The target was a bacterial protein annotated as containing the N-terminal domain of a type I restriction enzyme R protein. The site combined its N-terminal tail with nearby strands, loops and helices, and the binder was a nanobody, numbered here sequentially along its chain.

Target: MMYTDLYYKISDFKIKEKHGKFYIFDDIRKKYVVLTEEEWVRQNFVKYLIMEKGYAEGLIGIEKSTNYNLQKKRMDIVAYNNFAEPVLIVECKSFSKPLTKEVLNQVASYNYSLKAPFLSITNGLSKFVLKVDYSKNRIELIDDIPEYKNFEQL

Starting nanobody: QVQLQESGGGLVQAGGSLRLSCAASGNTFSINAVGWYRQAPGKERELVASILKIGLKYYADSVKGRFTISRDNAKNTVYLQMNSLKPEDTAVYYCAAAVARDGSPISLRESYYKYWGQGTQVTVSS

Folding the sequences together gives this model.
């Protein structure tokens, strides 16, 4: 049974068991949610954004709806600037699944309605981060998630 | 497919210790939890301990503080260290594996454990 630790340990979260199922406390949504592999990745990545990249809890949304091609789509993680504009969109996958080109295309398609300048996909073990230039219709792979302070001074 | 092989059972005096091993082979990437169940004659099979892929551990109240579940990922093996054994711990012990299902809750329910070993007898004499 192979497992590599993500960003954080079990002890860094509030987790409870009830009738054979596990639940993890979501500090953004202020409630316990059912623990799945994808939810474990999501909670780790949210904590990483807050603790390591300086994003504020109040400027992060989880499972927010957006429209794409007249269909309603749900984004995993969205971070906003102080003007309520989306600056980062993250798609989380289970740590048991490899990141693929199809996942990257999915995130890019969702973003056309939101116009966020940064996109990321992660399975908790690896990530890809894209910077989007909408004026030139270009995308660039960058090394890491931008620190939040980069959005405050512009 | 996943195959599970238990070992380490036997006869031991009360107060003694045993270490059970569960070696997994086949598609072990798909395993998201390994549990130890036990069944004494005339009783229902009960979950004793489980370790999840992410490292969460569960123990039945009857064994807390006496049993420890652990794993060696290099060997694809899960261990149950049983200390301070009592006659009521006498049972056939089964290793069971739950497989990952996309979007499914991480669960301790027996119906989620699809692969089972043959069982190993543990007998604790007074």
């Amino acid at each position: 049974m192979m497992y590599t630790d993500l960003y954080y340990k079990i002890s860094d979260f509030k987790i409870k068991e009830k009738h054979g199922k596990f639940y993890i406390f979501d500090d953004i949504r202020k409630k316990y949610v059912v623990l799945t592999e994808e939810e474990w990745v999501r909670q780790n990545f949210v904590k990483y954004l807050i603790m390591e990249k300086g994003y504020a809890e109040g400027l992060i949304g989880i499972e927010k709806s957006t429209n794409y091609n007249l269909q309603k789509k749900r984004m995993d993680i969205v971070a906003y600037n102080n003007f309520a504009e989306p600056v980062l969109i993250v798609e989380c996958k289970s740590f048991s699944k490899p990141l693929t080109k199809e996942v990257l295309n999915q995130v890019a398609s969702y973003n056309y309605s939101l116009k966020a300048p940064f996109l990321s996909i992660t399975n908790g073990l690896s990530k890809f981060v894209l910077k989007v230039d909408y004026s030139k219709n270009r995308i660039e792979l960058i090394d890491d998630i931008p620190e939040y302070k980069n959005f405050e001074q512009l | 497919q996943v195959q599970l092989q238990e070992s380490g059972g036997g006869l031991v005096q009360a107060g003694g210790s045993l270490r059970l091993s569960c070696a997994a082979s086949g598609n072990t990437f798909s395993i998201n939890a390994v549990g130890w169940y036990r069944q004494a004659p005339g009783k229902e099979r009960e979950l004793v301990a489980s370790i999840l892929k992410i490292g969460l551990k569960y123990y039945a109240d009857s064994v807390k503080g006496r049993f420890t579940i652990s794993r060696d990922n290099a060997k694809n093996t899960v261990y149950l260290q049983m200390n301070s054994l009592k006659p009521e711990d006498t049972a056939v012990y089964y290793c069971a594996a739950a497989v990952a299902r996309d979007g499914s809750p991480i669960s301790l329910r027996e119906s989620y454990y699809k692969y089972w070993g043959q069982g190993t007898q543990v007998t604790v004499s007074s």

Every structure and outcome below was computed by a model, and none was measured at the bench. Each mutant was compared with the template, the best design up to that point.

## Mutant 1: L56I, S107K

In CDR2, Leu56 lay against the target's Ile10, Ile15 and Phe22, while Ser107 in CDR3 hydrogen-bonded to the target's Gly20 backbone. The modelled interface deteriorated sharply, leaving no reliable pose. Isoleucine branches closer to the backbone and lysine is much longer than serine, so either may have fitted poorly.

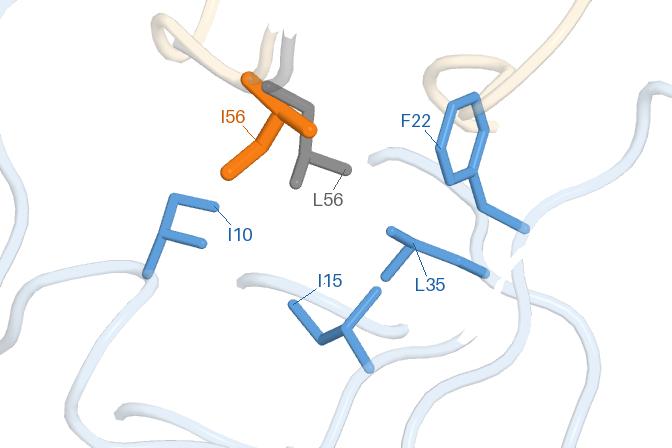
L56I overlaid on the template's pose near target Ile10, Ile15 and Phe22, with the old side chain gray, the new one orange and target residues blue. Only one of the repeated predictions is pictured each time, with dashes for its possible hydrogen bonds; the discussion ignores those that don't recur across predictions.

## Mutant 2: K53I, I106V

Lys53 in CDR2 touched the target's Met1, Tyr3 and Phe95. Ile106 in CDR3 contacted target Phe22, Leu35 and Thr36, bonding backbone to backbone with Leu35. This mutant ranked far lower and could not be placed with confidence. Shortening residue 106 may have loosened its packing, though K53I could also be responsible.

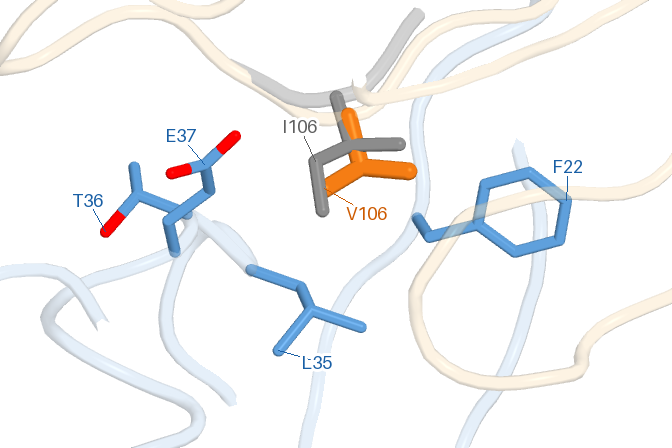
I106V beside target Phe22, Leu35 and Thr36.

## Mutant 3: I54P, R109H

Ile54 in CDR2 nestled among the target's Tyr3, Ile10, Trp40 and Phe95, whereas Arg109 in CDR3 only grazed target Gly20. The pair was predicted to destabilize the complex severely, and no clear arrangement emerged. Proline probably filled that hydrophobic pocket poorly or distorted the loop.

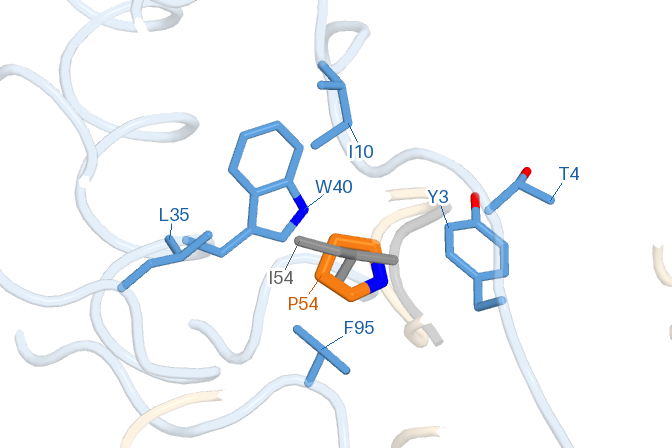
I54P among target Tyr3, Ile10, Trp40 and Phe95.

## Mutant 4: S104I, I106A, R109S

Within CDR3, Ser104 and Arg109 brushed the target's Thr36 and Gly20, respectively, and Ile106 covered target Phe22, Leu35 and Thr36. The combination was computed to be highly unfavorable, with uncertain docking. Losing most of the side chain at 106 was a plausible cause.

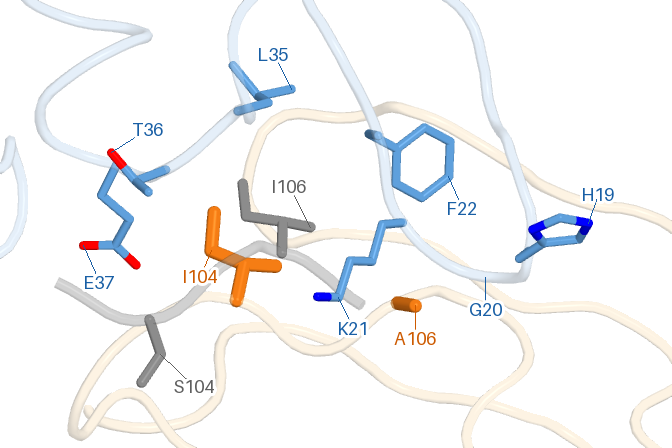
I106A and S104I overlaid on the template's pose near target Phe22, Leu35 and Thr36.

## Mutant 5: T28I, L52Y

Thr28 in CDR1 scarcely reached the target's Met1, and Leu52 in CDR2 rested on target Phe22. The modelled interface improved, and this mutant became the template. Ile28 made no consistent target contact, while Tyr52 stayed on Phe22. An aromatic ring may have suited that partner better, although neither change was tried alone.

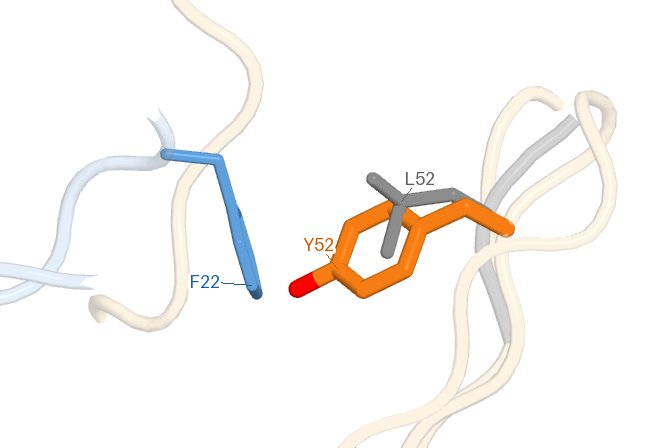
L52Y next to target Phe22.

## Mutant 6: Y52E, I54V, D102M

Tyr52 met the target's Phe22, Ile54 occupied the pocket by target Trp40, and Asp102 in CDR3 lay against target Lys97. Binding was predicted to weaken greatly, and the pose became unreliable. Likely costs included a charge beside Phe22, a less filled pocket and the loss of an acidic partner for Lys97.

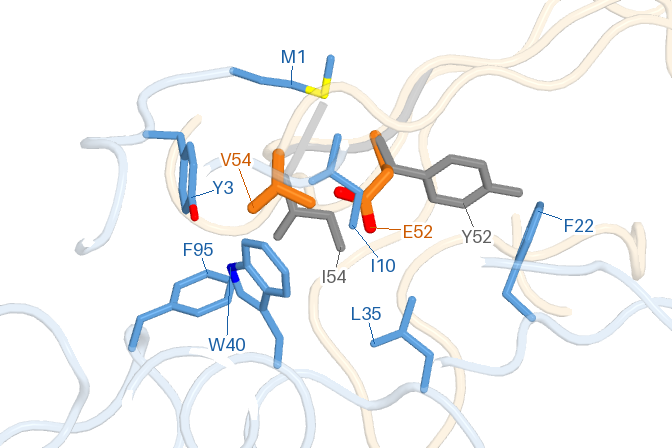
I54V and Y52E overlaid on the template's pose near target Phe22, Trp40 and Phe95.

## Mutant 7: K53L, G103R

Lys53 leaned on the target's Tyr3 and Phe95, and Gly103 in CDR3 skimmed target Thr36. The ranking was essentially unchanged, so the template was kept. Leu53 added contacts with target Met1 and Met2, and Arg103 formed a salt bridge with target Glu38. However, Arg103 also approached the target's positive Lys93, and the binder's Asn73 lost its hydrogen bond to Met1. Gains and losses may have cancelled.

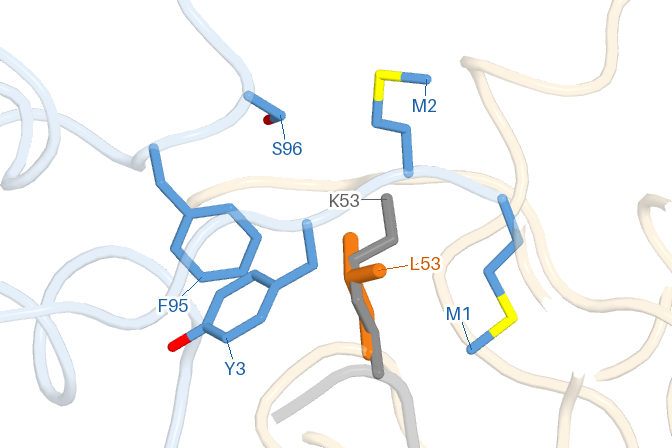
K53L beside target Met1, Met2, Tyr3 and Phe95.

## Mutant 8: N32A, P105V, S107P

Asn32 in CDR1 lightly touched the target's Met1 and Glu37. In CDR3, Pro105 sat on target Lys21 and Val34, and Ser107 bonded to target Gly20. The mutant ranked much lower, without a dependable pose. Removing one proline and adding another may have reshaped CDR3, and Pro107 could not donate a hydrogen bond.

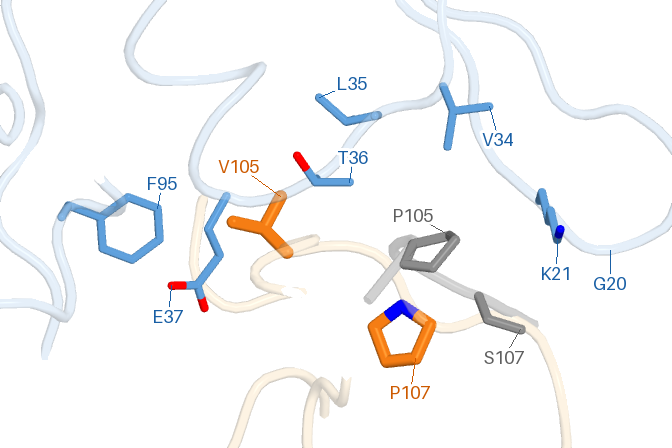
P105V and S107P overlaid on the template's pose near target Gly20, Lys21 and Val34.

## Mutant 9: N32S, Y52L

Asn32 lay at the edge of the target's Met1 and Glu37, and Tyr52 contacted target Phe22. These changes were computed to be strongly unfavorable. Ser32 grazed Glu37 and Leu52 still reached Phe22, but the binder's Asn73, Ile106 and Ser107 lost hydrogen bonds to the backbones of target Met1, Phe22 and Gly20, respectively. Tyrosine may have helped seat the binder, though N32S clouded that inference.

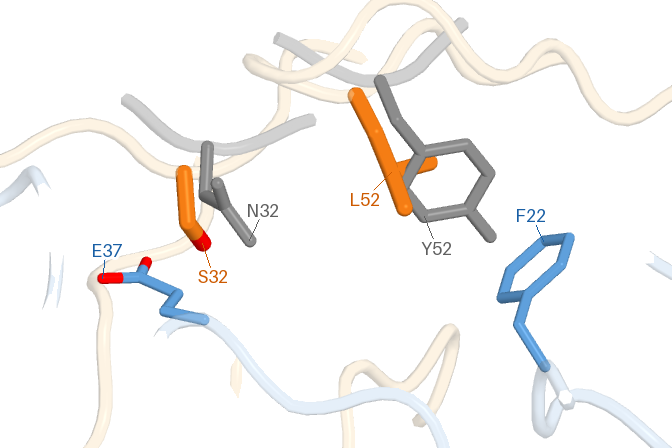
Y52L and N32S with target Phe22 and Glu37.

## Mutant 10: I51G, I54V, Y58L

In CDR2, Ile51 touched the target's Met1, Ile54 filled the pocket by target Trp40, and Tyr58 just reached target Phe22. The modelled interface deteriorated markedly. Leu58 settled on Phe22, but Gly51 made no stable contact and the binder's Asn73 lost its bond to Met1. Val54 kept target Trp40 and Phe95 while trading Tyr3 and Ile10 for Leu125, suggesting that the smaller side chains let the loop shift.

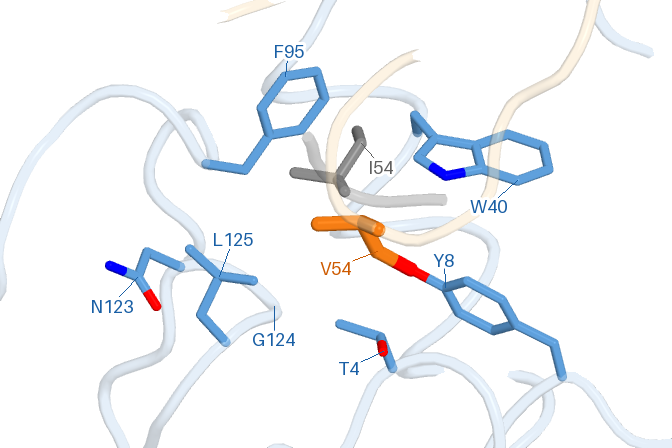
I54V near target Trp40, Phe95 and Leu125, with the template laid onto the mutant's pose.

## Mutant 11: G55T, G103F, I106L

Gly55 in CDR2 and Gly103 in CDR3 made glancing contact with the target's Ile10 and Thr36, respectively. Ile106 packed and formed backbone bonds with target Phe22 and Leu35. A large destabilization of the complex was predicted, with no trustworthy pose. Replacing the glycines may have strained the loops, or leucine's shape may have fitted poorly.

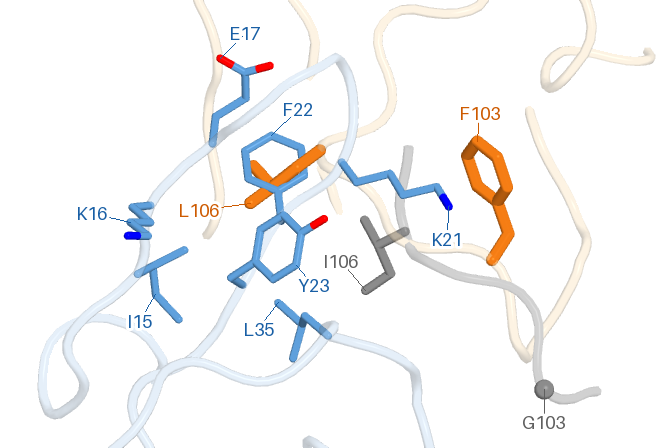
I106L and G103F overlaid on the template's pose near target Lys21, Phe22 and Leu35.

## Mutant 12: L56R, L108E

Leu56 covered the target's Ile10, Ile15 and Phe22. Leu108 in CDR3 lay against target Glu17, Gly20 and Phe22, with a backbone bond to Gly20. Predicted binding weakened drastically, and the binder found no definite position. Both changes brought charge to a hydrophobic surface, and Glu108 may also have repelled Glu17.

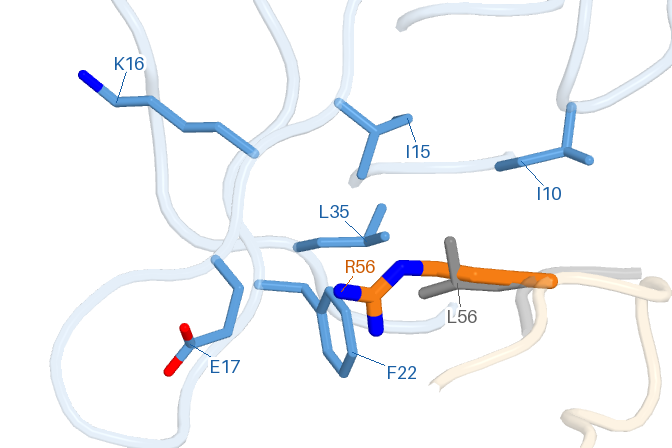
L56R overlaid on the template's pose near target Ile10, Ile15 and Phe22.

## Mutant 13: F29W, I106T, L108F

Phe29 in CDR1 contacted the target's Met2, while Ile106 and Leu108 shared target Phe22. This mutant ranked far below the template, and its placement was uncertain. Threonine may have been too small and polar, or the larger rings at 29 and 108 too bulky.

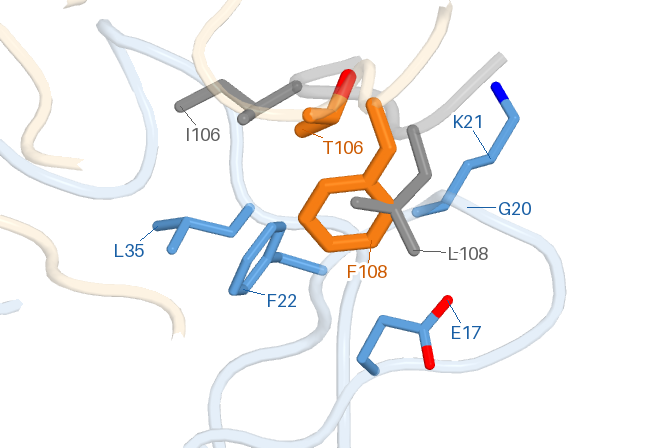
L108F and I106T near target Glu17, Phe22 and Leu35.

## Mutant 14: A100S, S104E, I106F

In CDR3, Ala100 and Ser104 only brushed the target's Glu37 and Thr36, respectively, while Ile106 rested on target Phe22 and Leu35. The combination was computed to be favorable and became the template.

Ser100 hydrogen-bonded to target Glu37 and Ser96, and the binder's Asn32 also bonded to Glu37. Phe106 kept both backbone bonds but now packed on target Leu35, Thr36 and Glu37, while Glu104 remained peripheral. The binder's Lys53 left target Phe95 for Met2 and gained a backbone bond to Thr4, although Asn73 lost its bond to Met1. The new polar network and the broad ring probably helped, but their effects could not be separated.

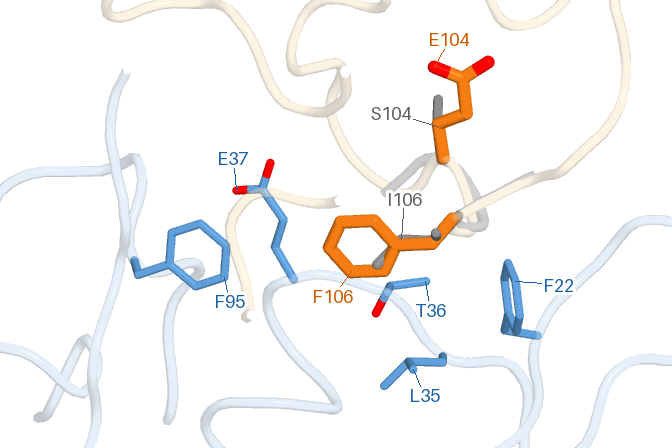
I106F and S104E beside target Leu35, Thr36 and Glu37.

## Mutant 15: I31K, S107N

Ile31 in CDR1 lay on the target's Met1, and Ser107 bonded to the target's Gly20 backbone. The mutant ranked lower. Lys31 held no lasting contact, and Asn107 rested on target Lys21 instead. The binder's Phe29, Asn32 and Val34 lost their contacts with target Met2, Glu37 and Met1, respectively. New packing on target Phe22 and Phe95 apparently could not offset the loosening of CDR1.

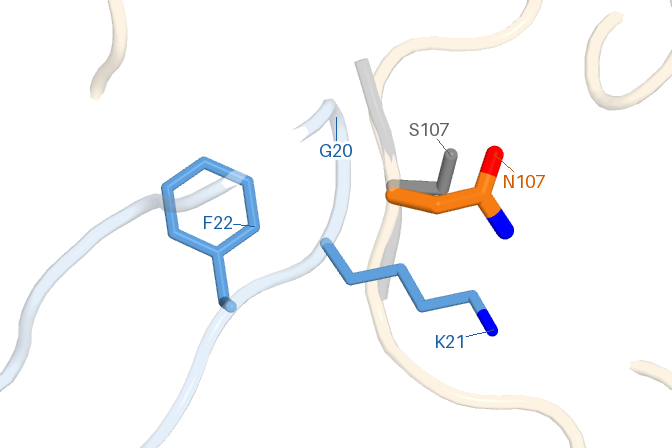
S107N near target Gly20, Lys21 and Phe22.

## What the predictions favored

The best design was mutant 14, carrying T28I, L52Y, A100S, S104E and I106F. It ranked far higher than the start, with a confidently predicted interface.

Final nanobody: QVQLQESGGGLVQAGGSLRLSCAASGNIFSINAVGWYRQAPGKERELVASIYKIGLKYYADSVKGRFTISRDNAKNTVYLQMNSLKPEDTAVYYCAAAVSRDGEPFSLRESYYKYWGQGTQVTVSS

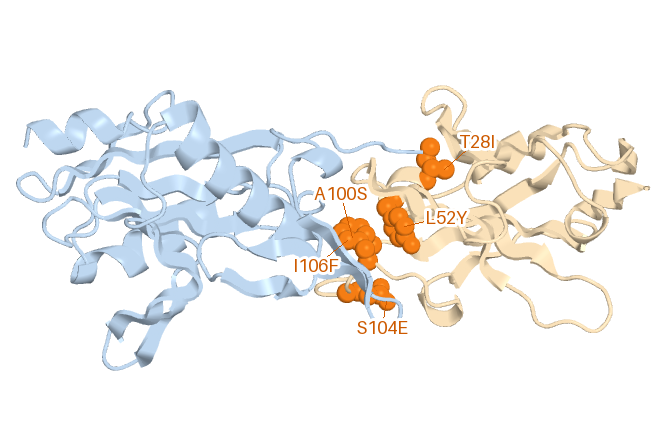
The final complex, with the target pale blue, the binder pale orange and side chains that differ from the start as orange spheres.

Because changes always came in groups, preferences at single positions remained inferences. The predictions favored hydrophobic cover for the target's Met1 and Met2 from binder Phe29, Ile31 and Val34. They also favored Ile54 in the pocket by target Trp40 and Phe95, with Tyr52, Leu56 and Leu108 around target Phe22. At binder position 106, phenylalanine appeared in an improved mutant, whereas valine, alanine, leucine and threonine appeared only in much poorer ones.

The favored polar partners were binder Asn32 and Ser100 for target Glu37, and Asp102 for target Lys97. Binder Phe106, Ser107 and Leu108 supplied hydrogen bonds to the target's backbone at Gly20, Phe22 and Leu35. The predictions argued against charges at binder positions 31, 52, 56 and 108, smaller side chains at 54 and 106, and proline at 54 or 107.